# Editing a minibinder against an Aspergillus EthD domain protein

The target is an EthD domain-containing protein from Aspergillus, possibly one domain of a larger chain.

Target sequence: MPTSPSGLLYVPSRIISPSRISLDAYNAWYDDIHVRDVLETSGINSAVRYETAADSSPWPFLALYPVQDIQFFNTEEFANIPSTSDALPGPTHSILDIAQFDIRRYREVGRRQDSNMPAGPTSHLLVVEFDLPSHVNKSDGQAVLDWFCGIYSGGASQRVGVYEVFWAMLYPDEKLDELPSYLALIEFDADKSVYDEAIKEIQSVAKVGQWKLHKAFNWS

Its site combines strands, short helices and loops, with hydrophobic side chains lying among polar and acidic ones. The binder, a 90-residue helical miniprotein, meets it with helices 3 and 4.

Starting binder: SLADLIEEAEKIRTKEQLREVLSRVQELASNAEELGFSASERSVVKAFASALEEVEEAGIDESSPSAQFRLRFHAWQLQIKLARAQLDRR

Predicted structure:
Amino acid sequence: MPTSPSGLLYVPSRIISPSRISLDAYNAWYDDIHVRDVLETSGINSAVRYETAADSSPWPFLALYPVQDIQFFNTEEFANIPSTSDALPGPTHSILDIAQFDIRRYREVGRRQDSNMPAGPTSHLLVVEFDLPSHVNKSDGQAVLDWFCGIYSGGASQRVGVYEVFWAMLYPDEKLDELPSYLALIEFDADKSVYDEAIKEIQSVAKVGQWKLHKAFNWS
Amino acid sequence: SLADLIEEAEKIRTKEQLREVLSRVQELASNAEELGFSASERSVVKAFASALEEVEEAGIDESSPSAQFRLRFHAWQLQIKLARAQLDRR
């Protein structure tokens, strides 16, 4: 019997109405209520949240949730994760009144990490959105990963994951086929300036987001 | 059908359309046993009414991107719940 691949739930967000909720209250709802609700499911066991390291990012916040089986996204358990809470401002107490979300689901293509890279979260993350050139065999996850890692040189000890989008609910109402098909995550602990040249090299072919760790949950 | 009505909700762009769809969902809730809905299907109808009431109470322009995202979010949740309810009925 074939098994479904592992994947990633990818959720940038921003506060629409800072007069209605403070940054501290938003983070408290996210960290203490929402992530807990997500981690209580059978299908998502860990989470990490980042905040933008860029001066002018449209999305200040990012939540990442690895999933062992992307079929979890089709379950009632996932659909029942609350979007309301008494901790959120009225009258609806809905997070959808106070924040905007860009929700994407990815399947895993491949992963690579340098030897002796410690388990657990890293202090820095680069998010790279890209499409494959036509000569790369998209059915070969190793070929995709090799091509991506060949875009840049330098850097430090890192962990790299590559993912392919298969579902999105975007804000504003953009269609799935308008997204770059691939996402790469470059995780590292070294000072981000070590990646200045790598970022320039990647930016010649892709969109790069720079992120710093906010909080990790059950991350190993 | 209930699935068709959920799809219609994603296309709401005016207060009149919101009220029309909500009225139809509330009528389904009132008549659910006569219409042969299972307990699970009745629960979906209740959740549907609650989701539309939430949009109405938010007081935002129904044609806005924020309202459209919210309706798509609720419709996705409801379709998952409805699919499960229909499997349980069988």

Nothing here is measured: all structures and outcomes are computed predictions. Each mutant is built on the best design so far, the incumbent, and compared with it. Edits always refer to the binder.

## Glu57Leu + Ile80Gln

With Glu57Leu + Ile80Gln, the binder is predicted to hold the target less firmly. On helix 3, leucine keeps glutamate's contacts with target Pro91 and Thr92. On helix 4, Ile80 lies against target Asn74, Glu76 and Ala79, whereas glutamine retains only Ala79. The thinner packing may explain the loss, although neither edit is tested alone.

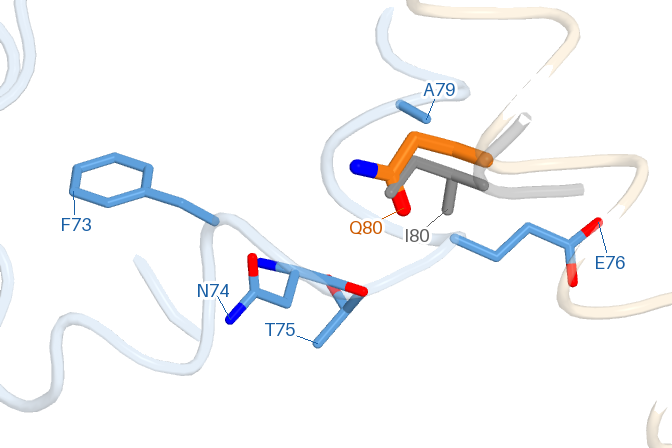
Ile80Gln near target Asn74, Glu76 and Ala79, with the old side chain gray, the new one orange and target residues blue. Here and below, any dashes link polar atoms that lie close in one sampled model; the description keeps to bonds found in a majority of the models.

## Lys81Ser + Arg84Tyr

Mutant Lys81Ser + Arg84Tyr behaves in the model as a binder roughly equivalent to the incumbent, which stays. Short serine gives up lysine's hydrogen bond to target Asn80 and only grazes Glu76. Tyrosine keeps arginine's contact with target Glu76 and adds Thr75. Either this end of helix 4 is tolerant or the edits offset each other.

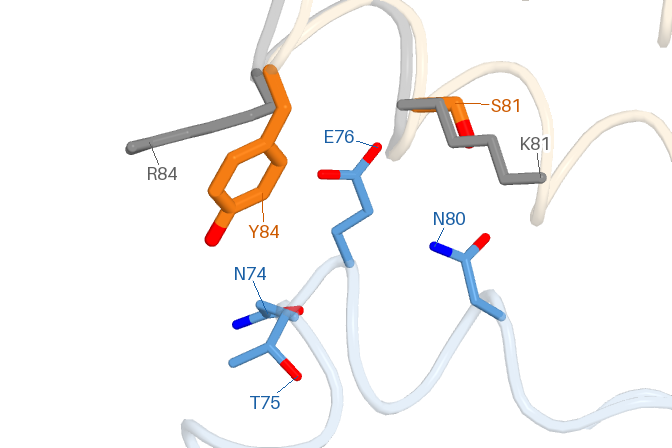
Arg84Tyr and Lys81Ser near target Thr75, Glu76 and Asn80.

## Arg19Glu + Ala47Ser + Glu57Leu + Phe69Arg

Arg19Glu + Ala47Ser + Glu57Leu + Phe69Arg is expected to make the binder far inferior to the incumbent. No reliable complex emerges. Binder positions 19 and 47 have no lasting target contact to lose, but Phe69, on helix 4, rests on target Phe101, Ile103, Met169, Leu170 and Tyr171. Placing a charge in that hydrophobic patch is the likeliest cause.

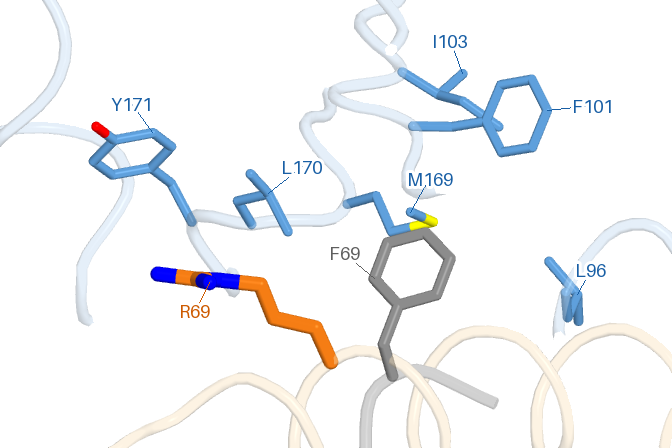
Phe69Arg among target Phe101, Ile103, Met169, Leu170 and Tyr171.

## Glu57Lys + Phe73Asn

Glu57Lys + Phe73Asn gives a much worse predicted binder. The model cannot place it with confidence. Binder Phe73, one turn from Phe69, ordinarily covers target Ser83, Leu96, Ile103 and Met169. Small, polar asparagine probably cannot fill this space, though the charge reversal at binder position 57 may also contribute.

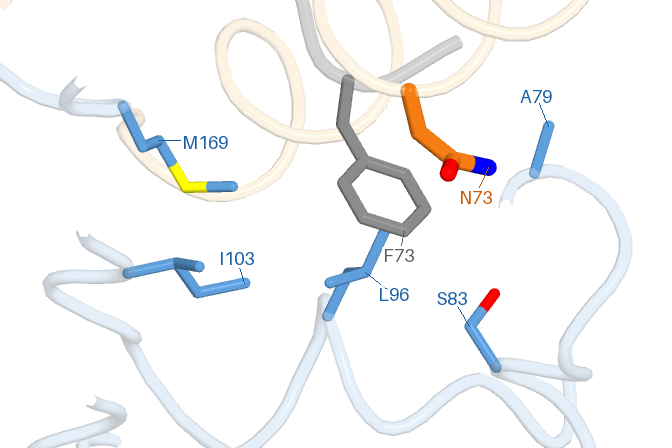
Phe73Asn among target Ser83, Leu96, Ile103 and Met169.

## Arg70Trp + Gln77Val

With Arg70Trp + Gln77Val, the modelled binder holds the target far less firmly. Tryptophan still touches target Leu96 and Asp97, but loses arginine's hydrogen bond to the Leu96 backbone and its salt bridge with Asp97. Valine cannot reproduce glutamine's bond to the backbone of target Ala79, and binder Arg72 also loses its bond to target Leu170. Helix 4 seems to need polar attachments as well as packing.

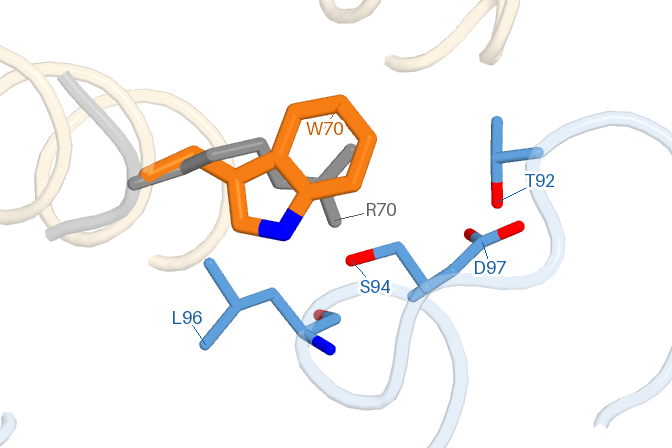
Arg70Trp beside target Leu96 and Asp97.

## Glu54Gln + Phe73Glu

Mutant Glu54Gln + Phe73Glu is predicted to be a severely compromised binder. Its placement on the target is uncertain. The edit on helix 3, where Glu54 touches target Thr92, preserves size and shape. Suspicion therefore falls on replacing the binder's Phe73 ring with a carboxylate, which would be costly to bury against target Leu96, Ile103 and Met169.

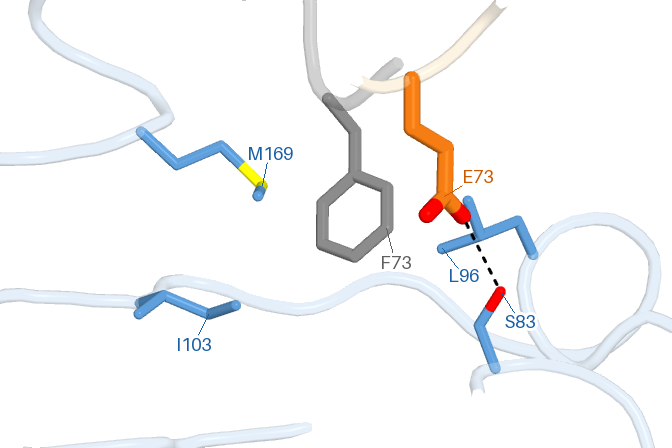
Phe73Glu among target Ser83, Leu96, Ile103 and Met169.

## Ser30Ala + Phe69Tyr + Gln77Lys + Arg84Val

In the prediction, Ser30Ala + Phe69Tyr + Gln77Lys + Arg84Val makes the binder superior to the incumbent. Tyrosine keeps an aromatic ring against target Phe101, Met169 and Tyr171 and adds a hydrogen bond to the Phe101 backbone. Lysine lies against target Ala79 and bonds to the Ile81 backbone, replacing glutamine's bond to Ala79. Valine preserves contact with target Glu76, and binder position 30 stays off the interface.

The new backbone bonds plausibly help, even as binder Arg72 loses its salt bridge with target Asp173, but no single edit can take the credit. All four are carried forward.

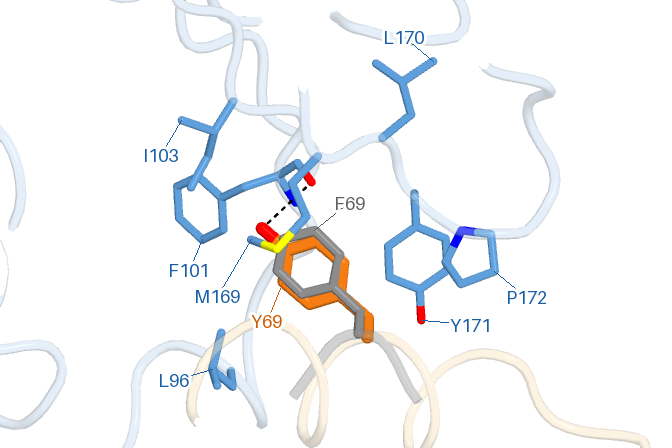
Phe69Tyr among target Leu96, Phe101, Met169, Tyr171 and Pro172.

## Lys77Gln + Lys81Tyr

Lys77Gln + Lys81Tyr yields a worse binder by prediction. The restored glutamine bonds to the backbone of target Ala79 instead of Ile81. Tyrosine keeps lysine's contacts with target Glu76 and Asn80 and adds a bond to the Ala79 backbone, while the salt bridge from binder Arg72 returns. These gains do not explain the decline, which may reflect the value of Lys77 reaching target Ile81.

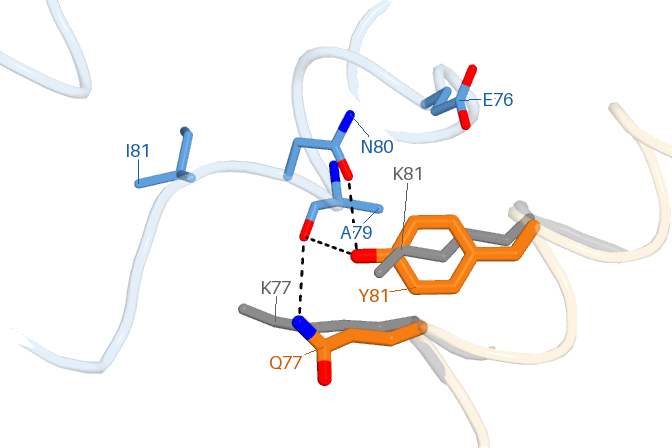
Lys81Tyr and Lys77Gln near target Glu76, Ala79, Asn80 and Ile81.

## Ala58Ser + Ser66Gln

With Ala58Ser + Ser66Gln, the binder is expected to hold the target more firmly. Near the start of helix 4, Ser66 makes a backbone hydrogen bond to target Tyr171, whereas the longer glutamine packs against that residue. Ser58 only brushes target Thr92 and Asp97, where alanine had no steady contact, but binder Glu54 and Glu57 gain packing on the nearby target loop. A better seating of helix 3 may contribute. This mutant becomes the incumbent.

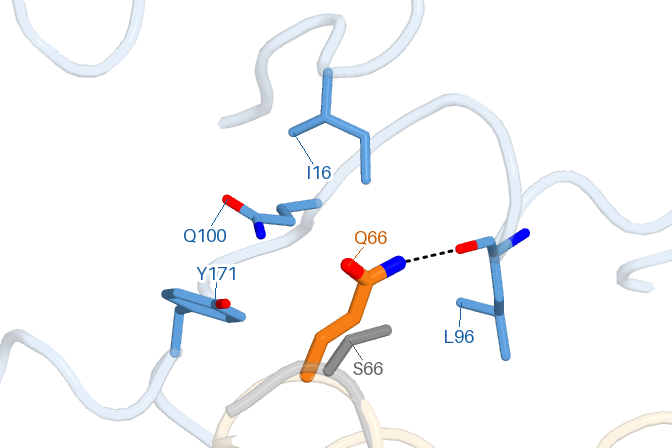
Ser66Gln near target Ile16, Leu96, Gln100 and Tyr171.

## Glu57Asp + Tyr69Gln

Mutant Glu57Asp + Tyr69Gln is modelled as a badly compromised binder. The shorter aspartate no longer reaches target Pro91 and Thr92, and binder Glu54 loses hold of target Ser94. Glutamine preserves tyrosine's bond to the backbone of target Phe101 but leaves Met169 and Leu170. That bond is apparently insufficient when packing erodes on both helices.

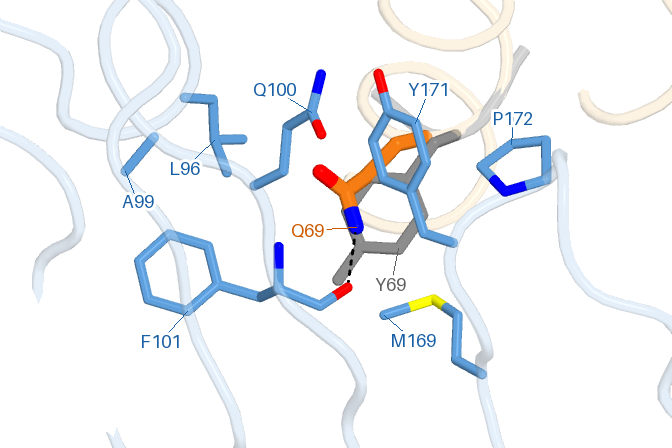
Tyr69Gln near target Phe101, Met169, Tyr171 and Pro172.

## Pro65Asp + Arg70Gln

Pro65Asp + Arg70Gln leaves predicted binding about on par with the incumbent, which is retained. Aspartate touches target Tyr171 where proline touched Pro172. Glutamine exchanges arginine's salt bridge for hydrogen bonds to target Asp97 and the Leu96 backbone. Together with the tryptophan mutant, this suggests that binder position 70 needs a well-placed donor more than a positive charge.

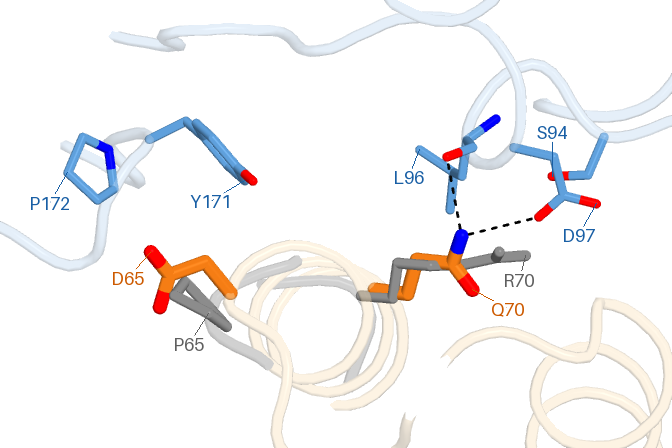
Arg70Gln and Pro65Asp near target Leu96, Asp97, Tyr171 and Pro172.

## Arg19Lys + Trp76Met

Arg19Lys + Trp76Met produces a better predicted binder. Binder position 19, on helix 2, remains away from the target. On helix 4, tryptophan lies against target Phe78 and Met169, while methionine contacts Trp167 instead. Binder Gln66 also trades packing on target Tyr171 for Ile16, and binder Ile80 gains target Asn74. A slimmer, flexible hydrophobic side chain may let the helix settle better, though its effect is not isolated. Both edits are kept.

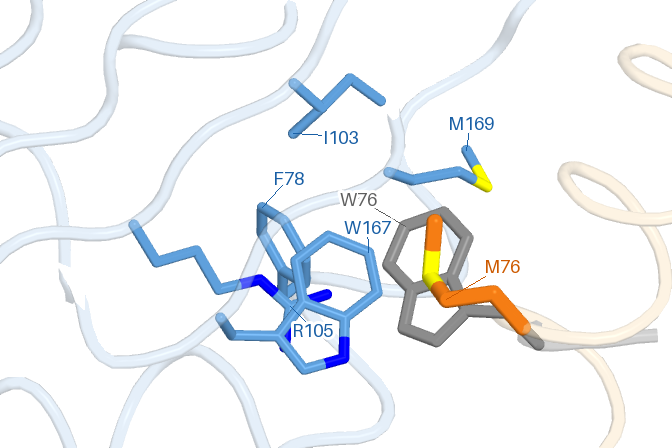
Trp76Met near target Phe78, Trp167 and Met169.

## Tyr69Asp + Phe73Leu

With Tyr69Asp + Phe73Leu, the computed hold on the target is much weaker. No dependable binding arrangement is found. Both rings leave the hydrophobic patch around target Phe101, Ile103 and Met169, and one gives way to a charge. Aspartate could account for the collapse alone, so whether leucine can serve at binder position 73 remains open.

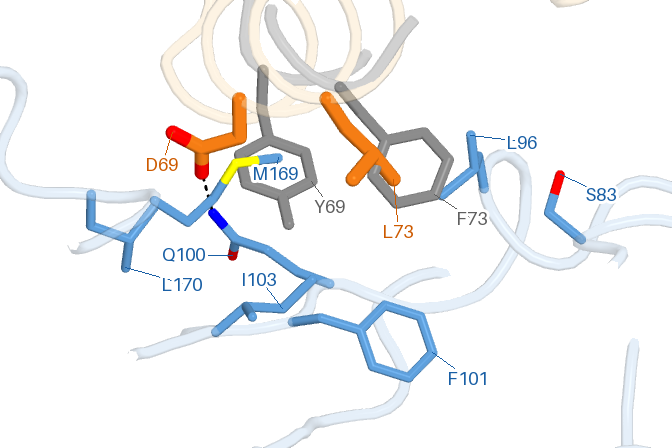
Tyr69Asp and Phe73Leu among target Leu96, Phe101, Ile103 and Met169.

## Glu54Tyr + Arg72Ala

Mutant Glu54Tyr + Arg72Ala behaves as a compromised binder in the prediction. Tyrosine keeps contact with target Thr92 but bonds to Asp97 instead of Ser94, and binder Glu57 loses target Pro91 and Thr92. Alanine still touches target Met169 but cannot make arginine's bond to the Leu170 backbone. Either disturbance could explain the result.

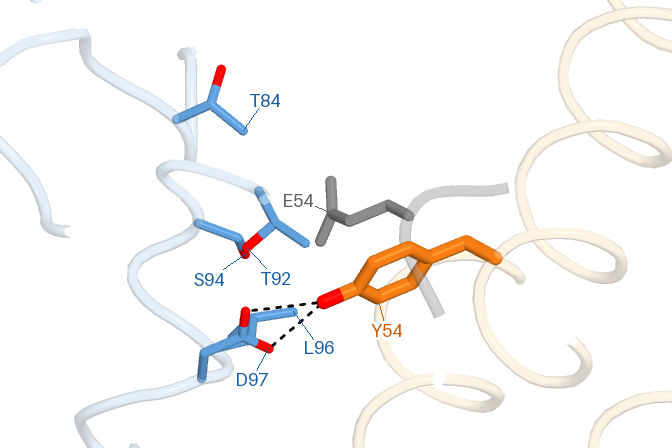
Glu54Tyr near target Thr92, Ser94 and Asp97.

## Glu57Tyr + Gln66Phe + Arg72Phe + Val84Asn

Glu57Tyr + Gln66Phe + Arg72Phe + Val84Asn makes modelled binding far inferior to the incumbent's. Phe66 finds target Arg14, Trp59, Gln100 and Leu170, but loses the glutamine residue's hydrogen bonds to Leu96 and Tyr171. Phe72 cannot donate to the backbone of target Leu170, and Tyr57 keeps target Pro91 but not Thr92. Asn84 adds a bond to the backbone of target Asn74. The bulky rings probably shift the binder at the expense of its established attachments.

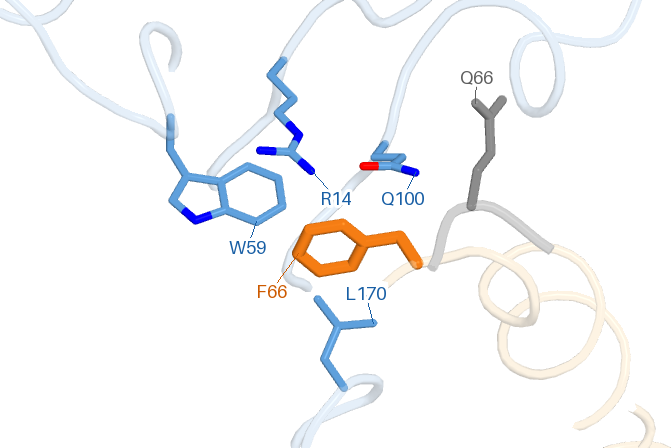
Gln66Phe near target Arg14, Trp59, Gln100 and Leu170, with the old binder laid onto the new pose.

## Glu57Arg + Tyr69Gln

Glu57Arg + Tyr69Gln is computed to be a worse binder. Arginine loses target Thr92 and scarcely meets Pro91. Glutamine again keeps the bond to the backbone of target Phe101 while giving up Met169 and Leu170. The drop is smaller than with Glu57Asp + Tyr69Gln, but the incumbents differ, so arginine and aspartate cannot be cleanly compared.

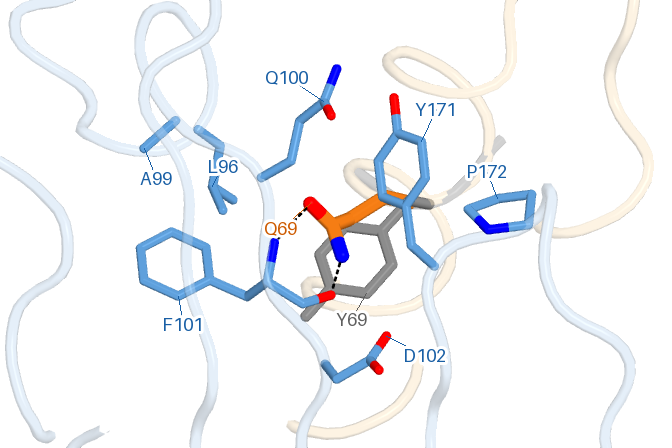
Tyr69Gln near target Phe101, Tyr171 and Pro172.

## The resulting design

The overall best design carries Arg19Lys + Ser30Ala + Ala58Ser + Ser66Gln + Phe69Tyr + Trp76Met + Gln77Lys + Arg84Val. It is predicted to bind far better than the starting design, with a confidently modelled interface.

Final binder: SLADLIEEAEKIRTKEQLKEVLSRVQELAANAEELGFSASERSVVKAFASALEEVEESGIDESSPQAQYRLRFHAMKLQIKLAVAQLDRR

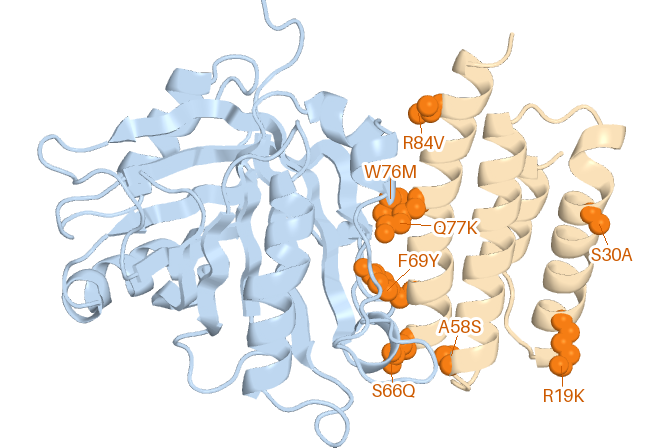
The whole final complex, with the target pale blue, the binder pale orange and side chains that differ from the start as orange spheres.

## What this target wants from a binder

The predictions favor aromatic side chains at binder positions 69 and 73, covering the hydrophobic patch around target Leu96, Phe101, Ile103 and Met169. Tyrosine at 69 also bonds to the target backbone. Methionine at 76 and isoleucine at 80 extend the packing along helix 4.

Around this core, they favor long hydrogen-bond donors on the binder: glutamine at 66, arginine or glutamine at 70, arginine at 72 and lysine at 77. On helix 3, they favor glutamates at 54 and 57 against the target loop bearing Pro91, Thr92 and Ser94. Binder positions 65, 81 and 84 appear more permissive.

Because edits come in groups, each preference is an inference. Taken together, the predictions argue against charged or nonaromatic polar side chains at binder positions 69 and 73, against shortening position 57, and against trading the donors at 66, 70 and 72 for bulky rings.